A lone tryptophan, the only one in the target's sequence, sits in a loop at a binding site otherwise built largely from helices and strands. The target is an NAD dependent epimerase/dehydratase family protein from Mycobacteriaceae, possibly a single domain of it, and the binder is an 82-residue minibinder. All structures and binding outcomes here are computed predictions, and none comes from an assay.

Target sequence: MKITVVGATGQIGSRVVSLLIADGHDVVAASLSSGANVLTGEGLVDALTGSAVVIDVVNSPSFEDGPVMDFFTASARNLVDAAKATGVGHYVALSIVGADGLPESGYMRAKVAQEKIIVGSGLPYTIVRARRSFRSSRRRSPTRSWLATRYACPMPGSS

Starting binder: MSALEKFIEKLKEFIEENRGEDFDVEILIGDKEFPEEYGSSDDLIVEYDSENKENVIRFRNFSEEAFAEALRQFITNYLASQ

Predicted starting complex, target first:
Amino acid sequence: MKITVVGATGQIGSRVVSLLIADGHDVVAASLSSGANVLTGEGLVDALTGSAVVIDVVNSPSFEDGPVMDFFTASARNLVDAAKATGVGHYVALSIVGADGLPESGYMRAKVAQEKIIVGSGLPYTIVRARRSFRSSRRRSPTRSWLATRYACPMPGSS
Amino acid sequence: MSALEKFIEKLKEFIEENRGEDFDVEILIGDKEFPEEYGSSDDLIVEYDSENKENVIRFRNFSEEAFAEALRQFITNYLASQ
Repeated sequence: MKITVVGATGQIGSRVVSLLIADGHDVVAASLSSGANVLTGEGLVDALTGSAVVIDVVNSPSFEDGPVMDFFTASARNLVDAAKATGVGHYVALSIVGADGLPESGYMRAKVAQEKIIVGSGLPYTIVRARRSFRSSRRRSPTRSWLATRYACPMPGSS
Repeated sequence: MSALEKFIEKLKEFIEENRGEDFDVEILIGDKEFPEEYGSSDDLIVEYDSENKENVIRFRNFSEEAFAEALRQFITNYLASQ
């Protein structure tokens, strides 16, 4: 099927693009460098036109409370609007296990806000949440775990 | 077998092949309750959250690639098969 991956230049997005291409899907890899700007909405309709599914794997360039909230709410709103305008049949997003249990973190509050926009959109949706396991994180030295650095439970906003 | 059965079986195969890693994963699918029951598996739970109207698939101790693989299996074996 035709699938648009937004945020495709990150480690997660590039891995998702590779897996879906290997399965024989027609994948549009959308990012700021390809002309798709989630903050302004520019290029989103073009990126989503003809796609059956949008996969939202954007990440904020800032972890500061105000800017991170602005990023995730604007991107979710703009992508939902573009998905509706183009007739995308399913919206898939990445999130974090337990984000709503960490209200002191501006980043986690922004992820919760992103989820609420998608869930309340009226679009068919799926949210995939991940988090590094708390027990295992105590035993591990800093290995090449790219999920652990982005979704580590005990350090929400330490950078 | 149905698209749902294929999706769940492929997740179970991936979990079995990639045991012992450090991640919790939840997949929330906003839809009517799945017709299948997936009790008793040590590694994968399927349940319905009637309050939020979501099917919830949970698994843990999974490889760092778990969420990308969950996306792949959901797209390829569930959405594309519908």

In the starting model, the binder's first strand pairs with the target's backbone from Y125 to S133, while its second helix lies across a largely nonpolar surface. Each step makes one substitution in the parent sequence, meaning the best design so far.

Problem: What verdict would you give E to V at position 47, in the binder's second strand, for binding the target?

Solution: Unfavourable; predicted binding goes down sharply. Binder E47 has no steady contact with the target, yet with valine the binder can no longer be placed reliably. The contacts do not explain this loss, and the parent sequence stands.

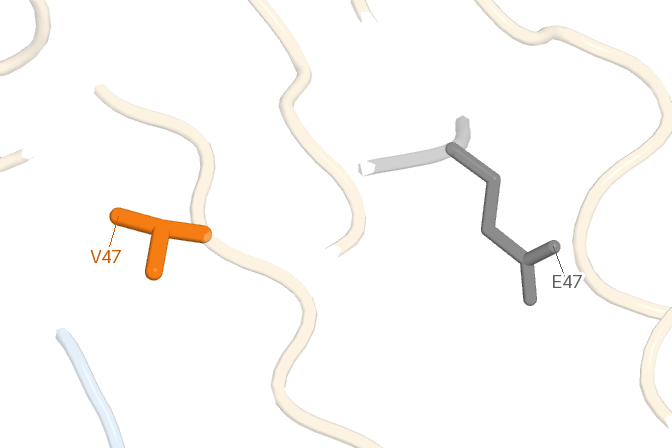
E to V at position 47, laid onto the earlier design's pose, with the old side chain gray and the new one orange; target residues, blue in close-ups, are too distant to appear here. These views use one predicted model apiece and draw its polar contacts as dashes; the text follows the consensus of the predictions, so the two can differ.

Problem: Is the variant with L to K at position 71, in the second helix, a stronger binder than the parent sequence?

Solution: No, it is predicted to be weaker. The leucine rests against target V16, L94 and V128, whereas lysine only grazes V16. A charged group is probably a poor match for this nonpolar patch, and a new salt bridge from binder E21 to target R135 does not make up the difference. L71 stays.

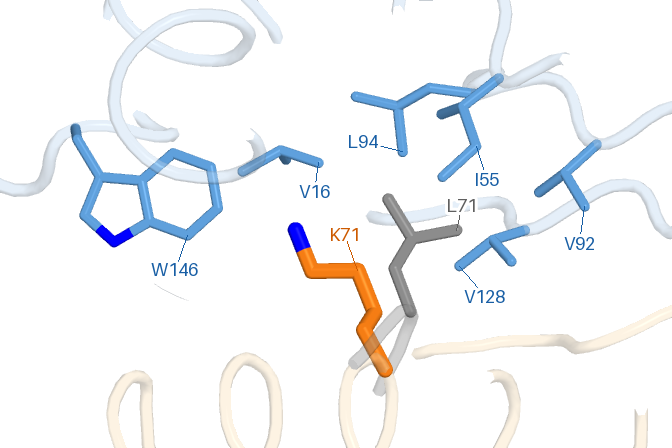
L to K at position 71, with target residues including V16, L94 and V128.

Problem: Is binding to the target worse or better with G to R at position 30, in the first strand?

Solution: Much worse, by prediction. Arginine keeps glycine's backbone hydrogen bond to target Y125 and adds packing and a further hydrogen bond there. Elsewhere, binder L28, F74 and I75 lose touch with target I127, H90 and H25, respectively, which suggests that accommodating a side chain here has a cost. G30 is retained.

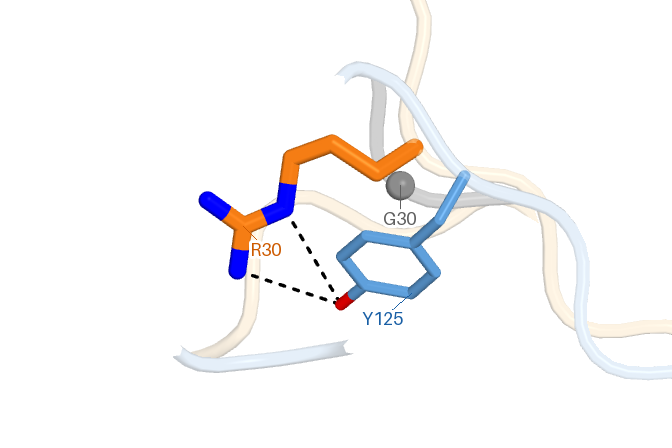
G to R at position 30, with target Y125.

Problem: Does E to I at position 69, in the second helix, compromise recognition of the target?

Solution: Yes, modelled recognition is compromised. Both side chains merely brush target L19, so the nonpolar replacement gains no packing. Binder F67, F74 and I75 lose contact with target I12, H90 and H25, respectively, perhaps because the helix shifts. The parent sequence keeps E69.

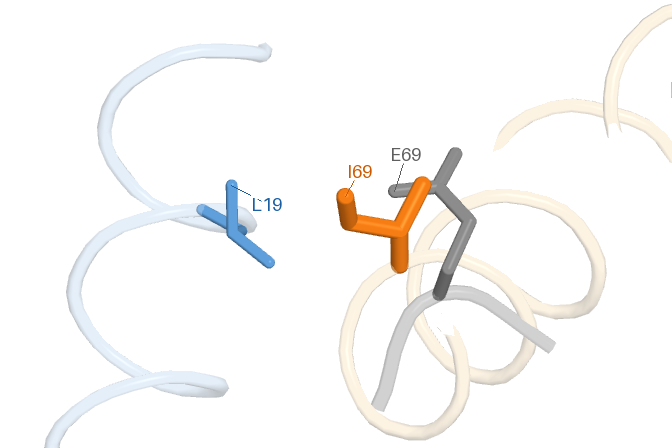
E to I at position 69, with target L19.

Problem: Does E to R at position 54, in the third strand, weaken the interaction between the binder and the target?

Solution: No, the predicted interaction tightens. Glutamate lies against target Y125 and hydrogen-bonds to it; arginine gives this up and sits near the like charge of target R129. Binder E64 also loses its hydrogen bond to target S145, and F74 and I75 lose their packing against target H90 and H25. These contacts do not account for the gain. The R54 variant becomes the parent sequence.

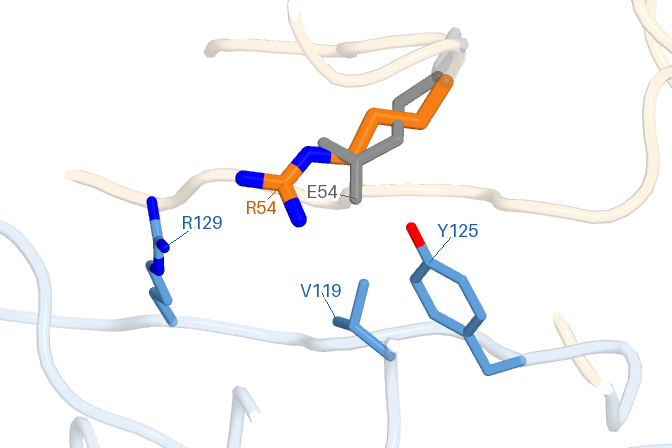
E to R at position 54, with target V119, Y125 and R129.

Problem: Does F to G at position 74, in the second helix, enhance binding to the target?

Solution: No, it greatly reduces computed binding. The phenylalanine ring leans on target T126, while glycine makes no lasting contact. Among other shifts, binder F67 and I75 part from target I12 and L20. Losing the ring probably leaves a gap, and glycine also tends to destabilize helices. F74 remains.

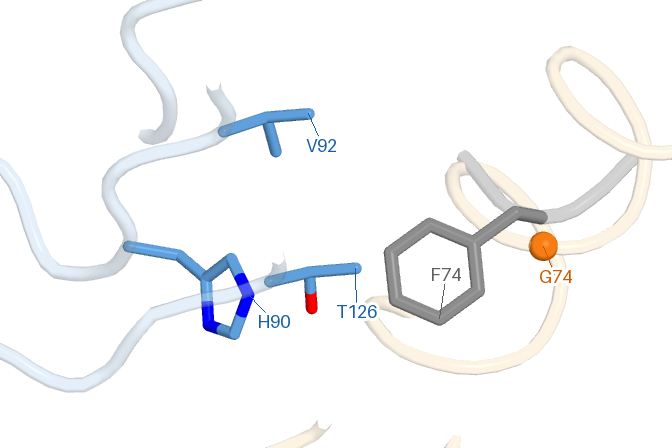
F to G at position 74, with target H90, V92 and T126.

Problem: What verdict would you give E to P at position 26, in the first strand?

Solution: Unfavourable; predicted binding falls steeply. Glutamate touches target V97 and holds target R129 through both a backbone hydrogen bond and a salt bridge. The proline variant has no reliable bound arrangement. Proline lacks both a charge and a backbone NH, so it plausibly disrupts the ion pair and the strand pairing together. E26 is kept.

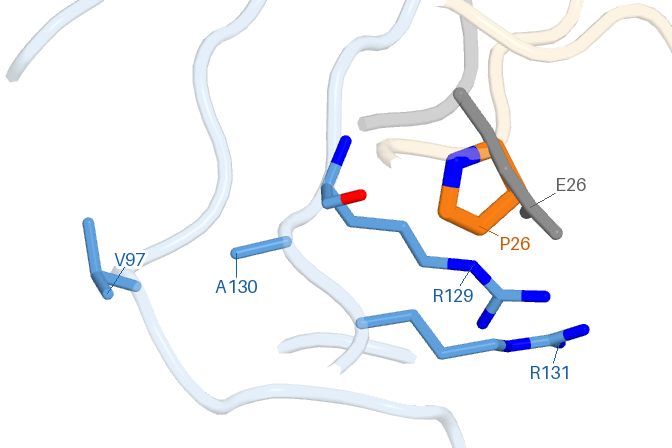
E to P at position 26, with target V97, R129, A130 and R131.

Problem: Is the variant with G to Y at position 30 a stronger binder than the parent sequence?

Solution: No, it is modelled as weaker. The backbone hydrogen bond to target Y125 survives, the new ring meets target P124 and Y125, and binder R54 gains a hydrogen bond to Y125. The added contacts do not explain the decline; this part of the strand may need glycine's small size or backbone freedom. The parent sequence is unchanged.

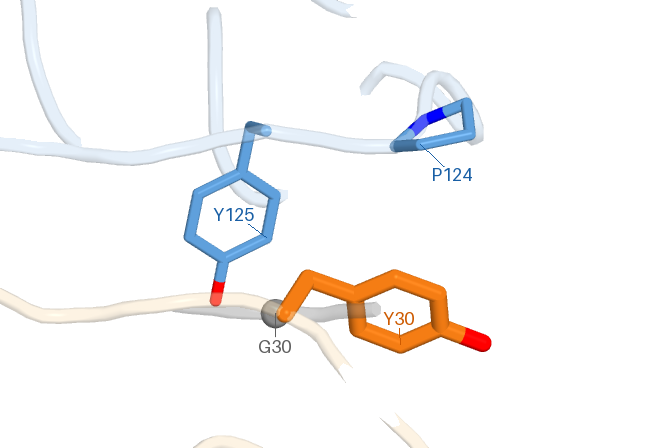
G to Y at position 30, with target P124 and Y125.

Problem: Is binding worse or better with D to T at position 24, in the first strand?

Solution: Far better, by prediction. Both residues form a backbone hydrogen bond with target R131, and threonine drops aspartate's contact with target S133. No new contact explains the gain. Threonine is branched at its beta carbon and generally suits strands better than aspartate, so it may steady the shape needed for pairing. T24 joins R54 in the parent sequence.

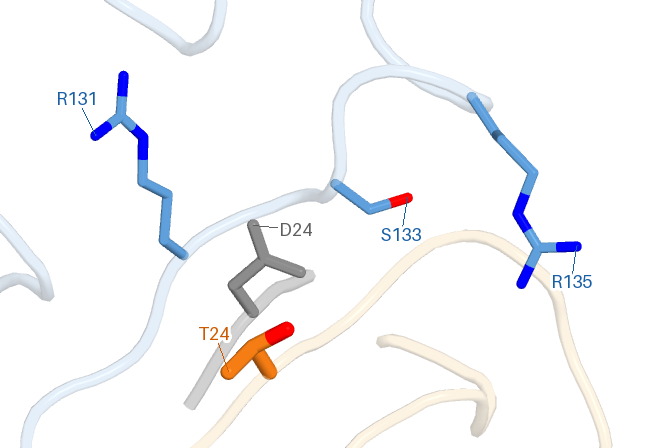
D to T at position 24, with target R131, S133 and R135.

Problem: Does G to K at position 30 compromise recognition of the target?

Solution: Yes, recognition is expected to suffer. Lysine preserves the backbone hydrogen bond to target Y125 and adds packing against it. Binder R54 gains a hydrogen bond to the same tyrosine, and binder F67 reaches target L147. As with arginine and tyrosine at position 30, extra contact seems not to repay the loss of glycine, so G30 stays.

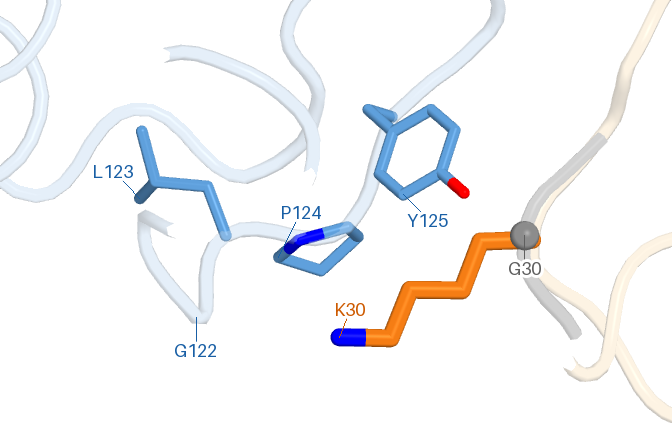
G to K at position 30, with target G122, L123, P124 and Y125.

Problem: With T24 now in place, does E to P at position 26 weaken the interaction?

Solution: Yes, it severely weakens the predicted interaction. Glutamate still contacts target V97 and pairs with target R129 by backbone and charge, while the proline variant again cannot be positioned with confidence. The nearby threonine apparently cannot offset a proline in this strand, and the substitution is discarded.

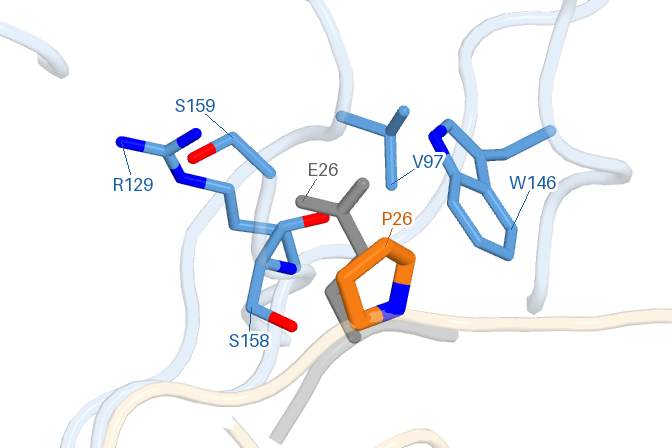
E to P at position 26, with target residues including V97, R129 and W146.

Problem: Does I to V at position 75, in the second helix, enhance binding to the target?

Solution: No, it reduces modelled binding. Isoleucine reaches target L20 and I55, whereas valine, a carbon shorter, keeps only L20. This nonpolar pocket appears to reward the longer reach, and I75 is retained.

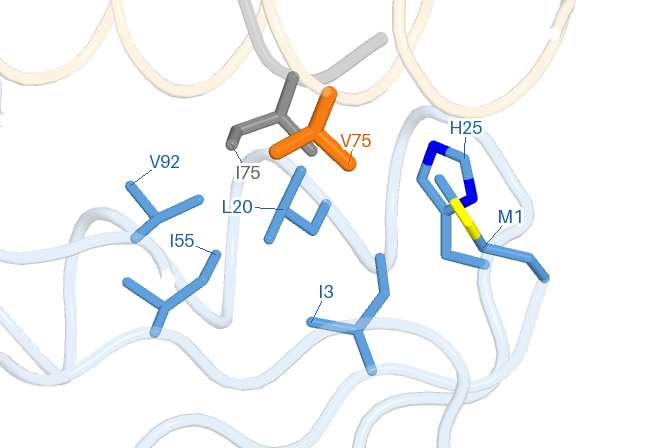
I to V at position 75, with target residues including I3, L20, H25 and I55.

Problem: What verdict would you give F to I at position 67, in the second helix?

Solution: Unfavourable; computed binding drops a long way. Phenylalanine nestles among target I12, L94, V128, A130 and the lone tryptophan, W146. Isoleucine trades V128 and W146 for target L147 and Y151, while binder T24, E64 and F74 pick up contacts of their own. A broad, flat ring probably fills this pocket better than a smaller branched chain. The parent sequence keeps F67.

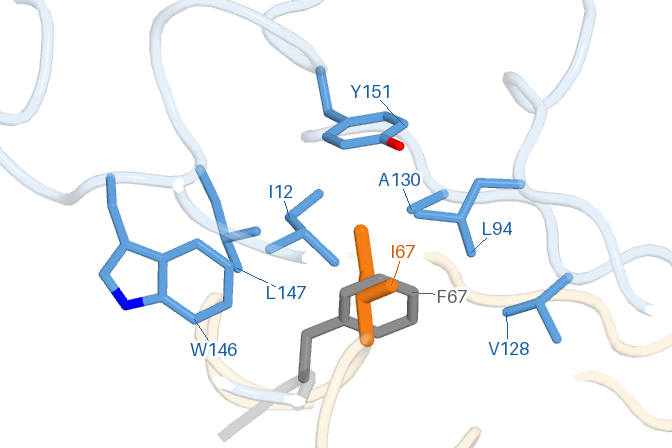
F to I at position 67, with target I12, L94, V128, A130, W146, L147 and Y151.

Problem: Is the variant with L to I at position 79, late in the second helix, a stronger binder than the parent sequence?

Solution: No, it is predicted to be about equivalent. Leucine contacts target V53 and H90, and isoleucine keeps only H90. The position seems to tolerate a change of shape between similar nonpolar side chains. With no clear gain, L79 stays.

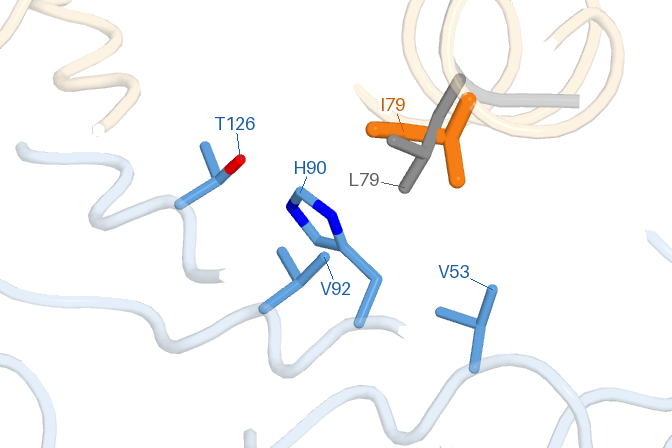
L to I at position 79, with target V53, H90, V92 and T126.

Problem: Is binding worse or better with F to Y at position 74?

Solution: Much worse in the prediction. Tyrosine keeps the ring's contact with target T126 and even adds a hydrogen bond to it, so the contacts alone do not explain the loss. The hydroxyl may be crowded or costly to remove from water. Together with the glycine result, this suggests a need for a wholly nonpolar ring. F74 is kept.

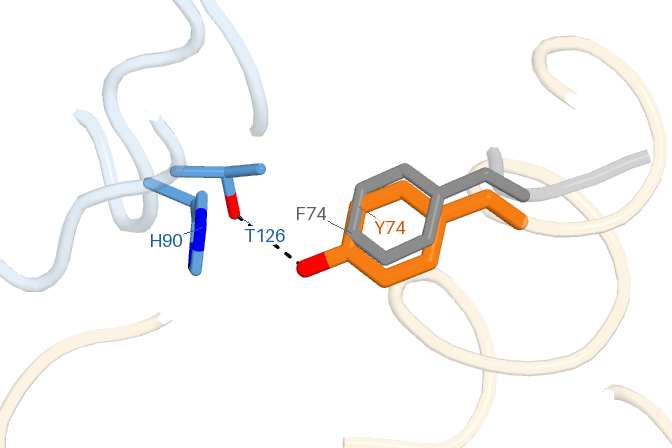
F to Y at position 74, with target H90 and T126.

Problem: Does E to H at position 65, in the second helix, compromise recognition of the target?

Solution: Yes, predicted recognition is compromised. Glutamate only skims target R15, and histidine only skims target R15 and R150, while binder L71 loses contact with target V128. A negative charge near these arginines may help even without a salt bridge. The substitution is not carried forward.

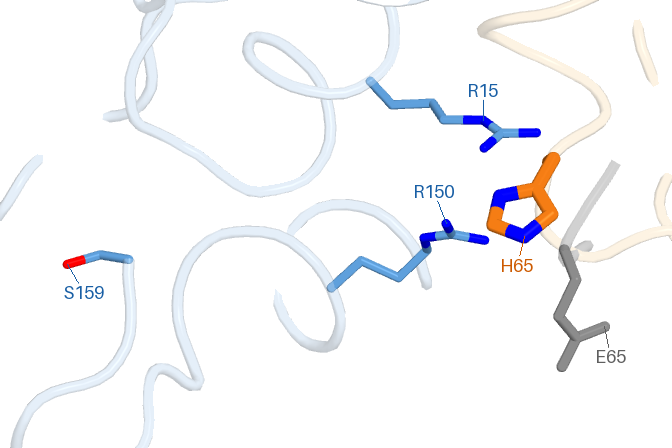
E to H at position 65, with target R15, R150 and S159.

The best design overall combines E to R at position 54 with D to T at position 24. It is predicted to bind far better than the starting binder, and its interface is modelled with confidence.

Final binder: MSALEKFIEKLKEFIEENRGEDFTVEILIGDKEFPEEYGSSDDLIVEYDSENKRNVIRFRNFSEEAFAEALRQFITNYLASQ

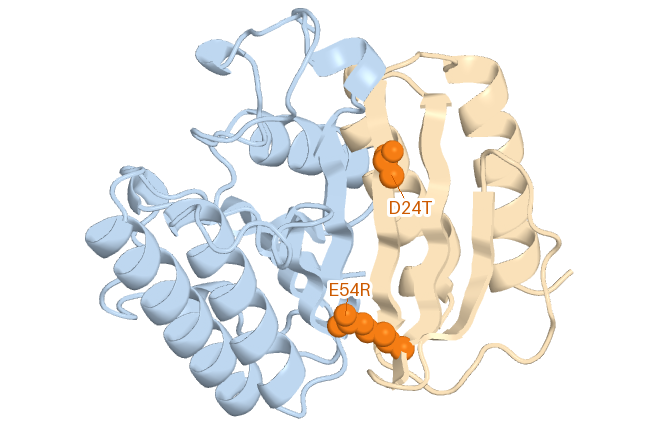
The whole final complex, with the target pale blue, the binder pale orange and the substituted side chains T24 and R54 as orange spheres.

The predictions favour a binder that pairs a strand with the target's backbone and presses a helix into the nonpolar surface alongside. In the strand, binder positions 22, 24, 26, 28 and 30 supply the backbone hydrogen bonds. The preferred residues are threonine at 24, glutamate at 26 facing target R129, and glycine at 30. Proline at 26 and large side chains at 30 are best avoided, even when the latter add contacts.

In the binder's helix, the predictions favour phenylalanine at 67 and 74, leucine at 71 and isoleucine at 75, with either leucine or isoleucine at 79. They disfavour smaller side chains at 67, 74 and 75, a charge at 71 and a hydroxyl at 74. Binder R72 and T76 add polar contacts to target D23, though no step tests them. Away from this core, the models prefer arginine to glutamate at 54 and favour keeping the glutamates at 47, 65 and 69, so a position with little target contact should not be assumed free to change.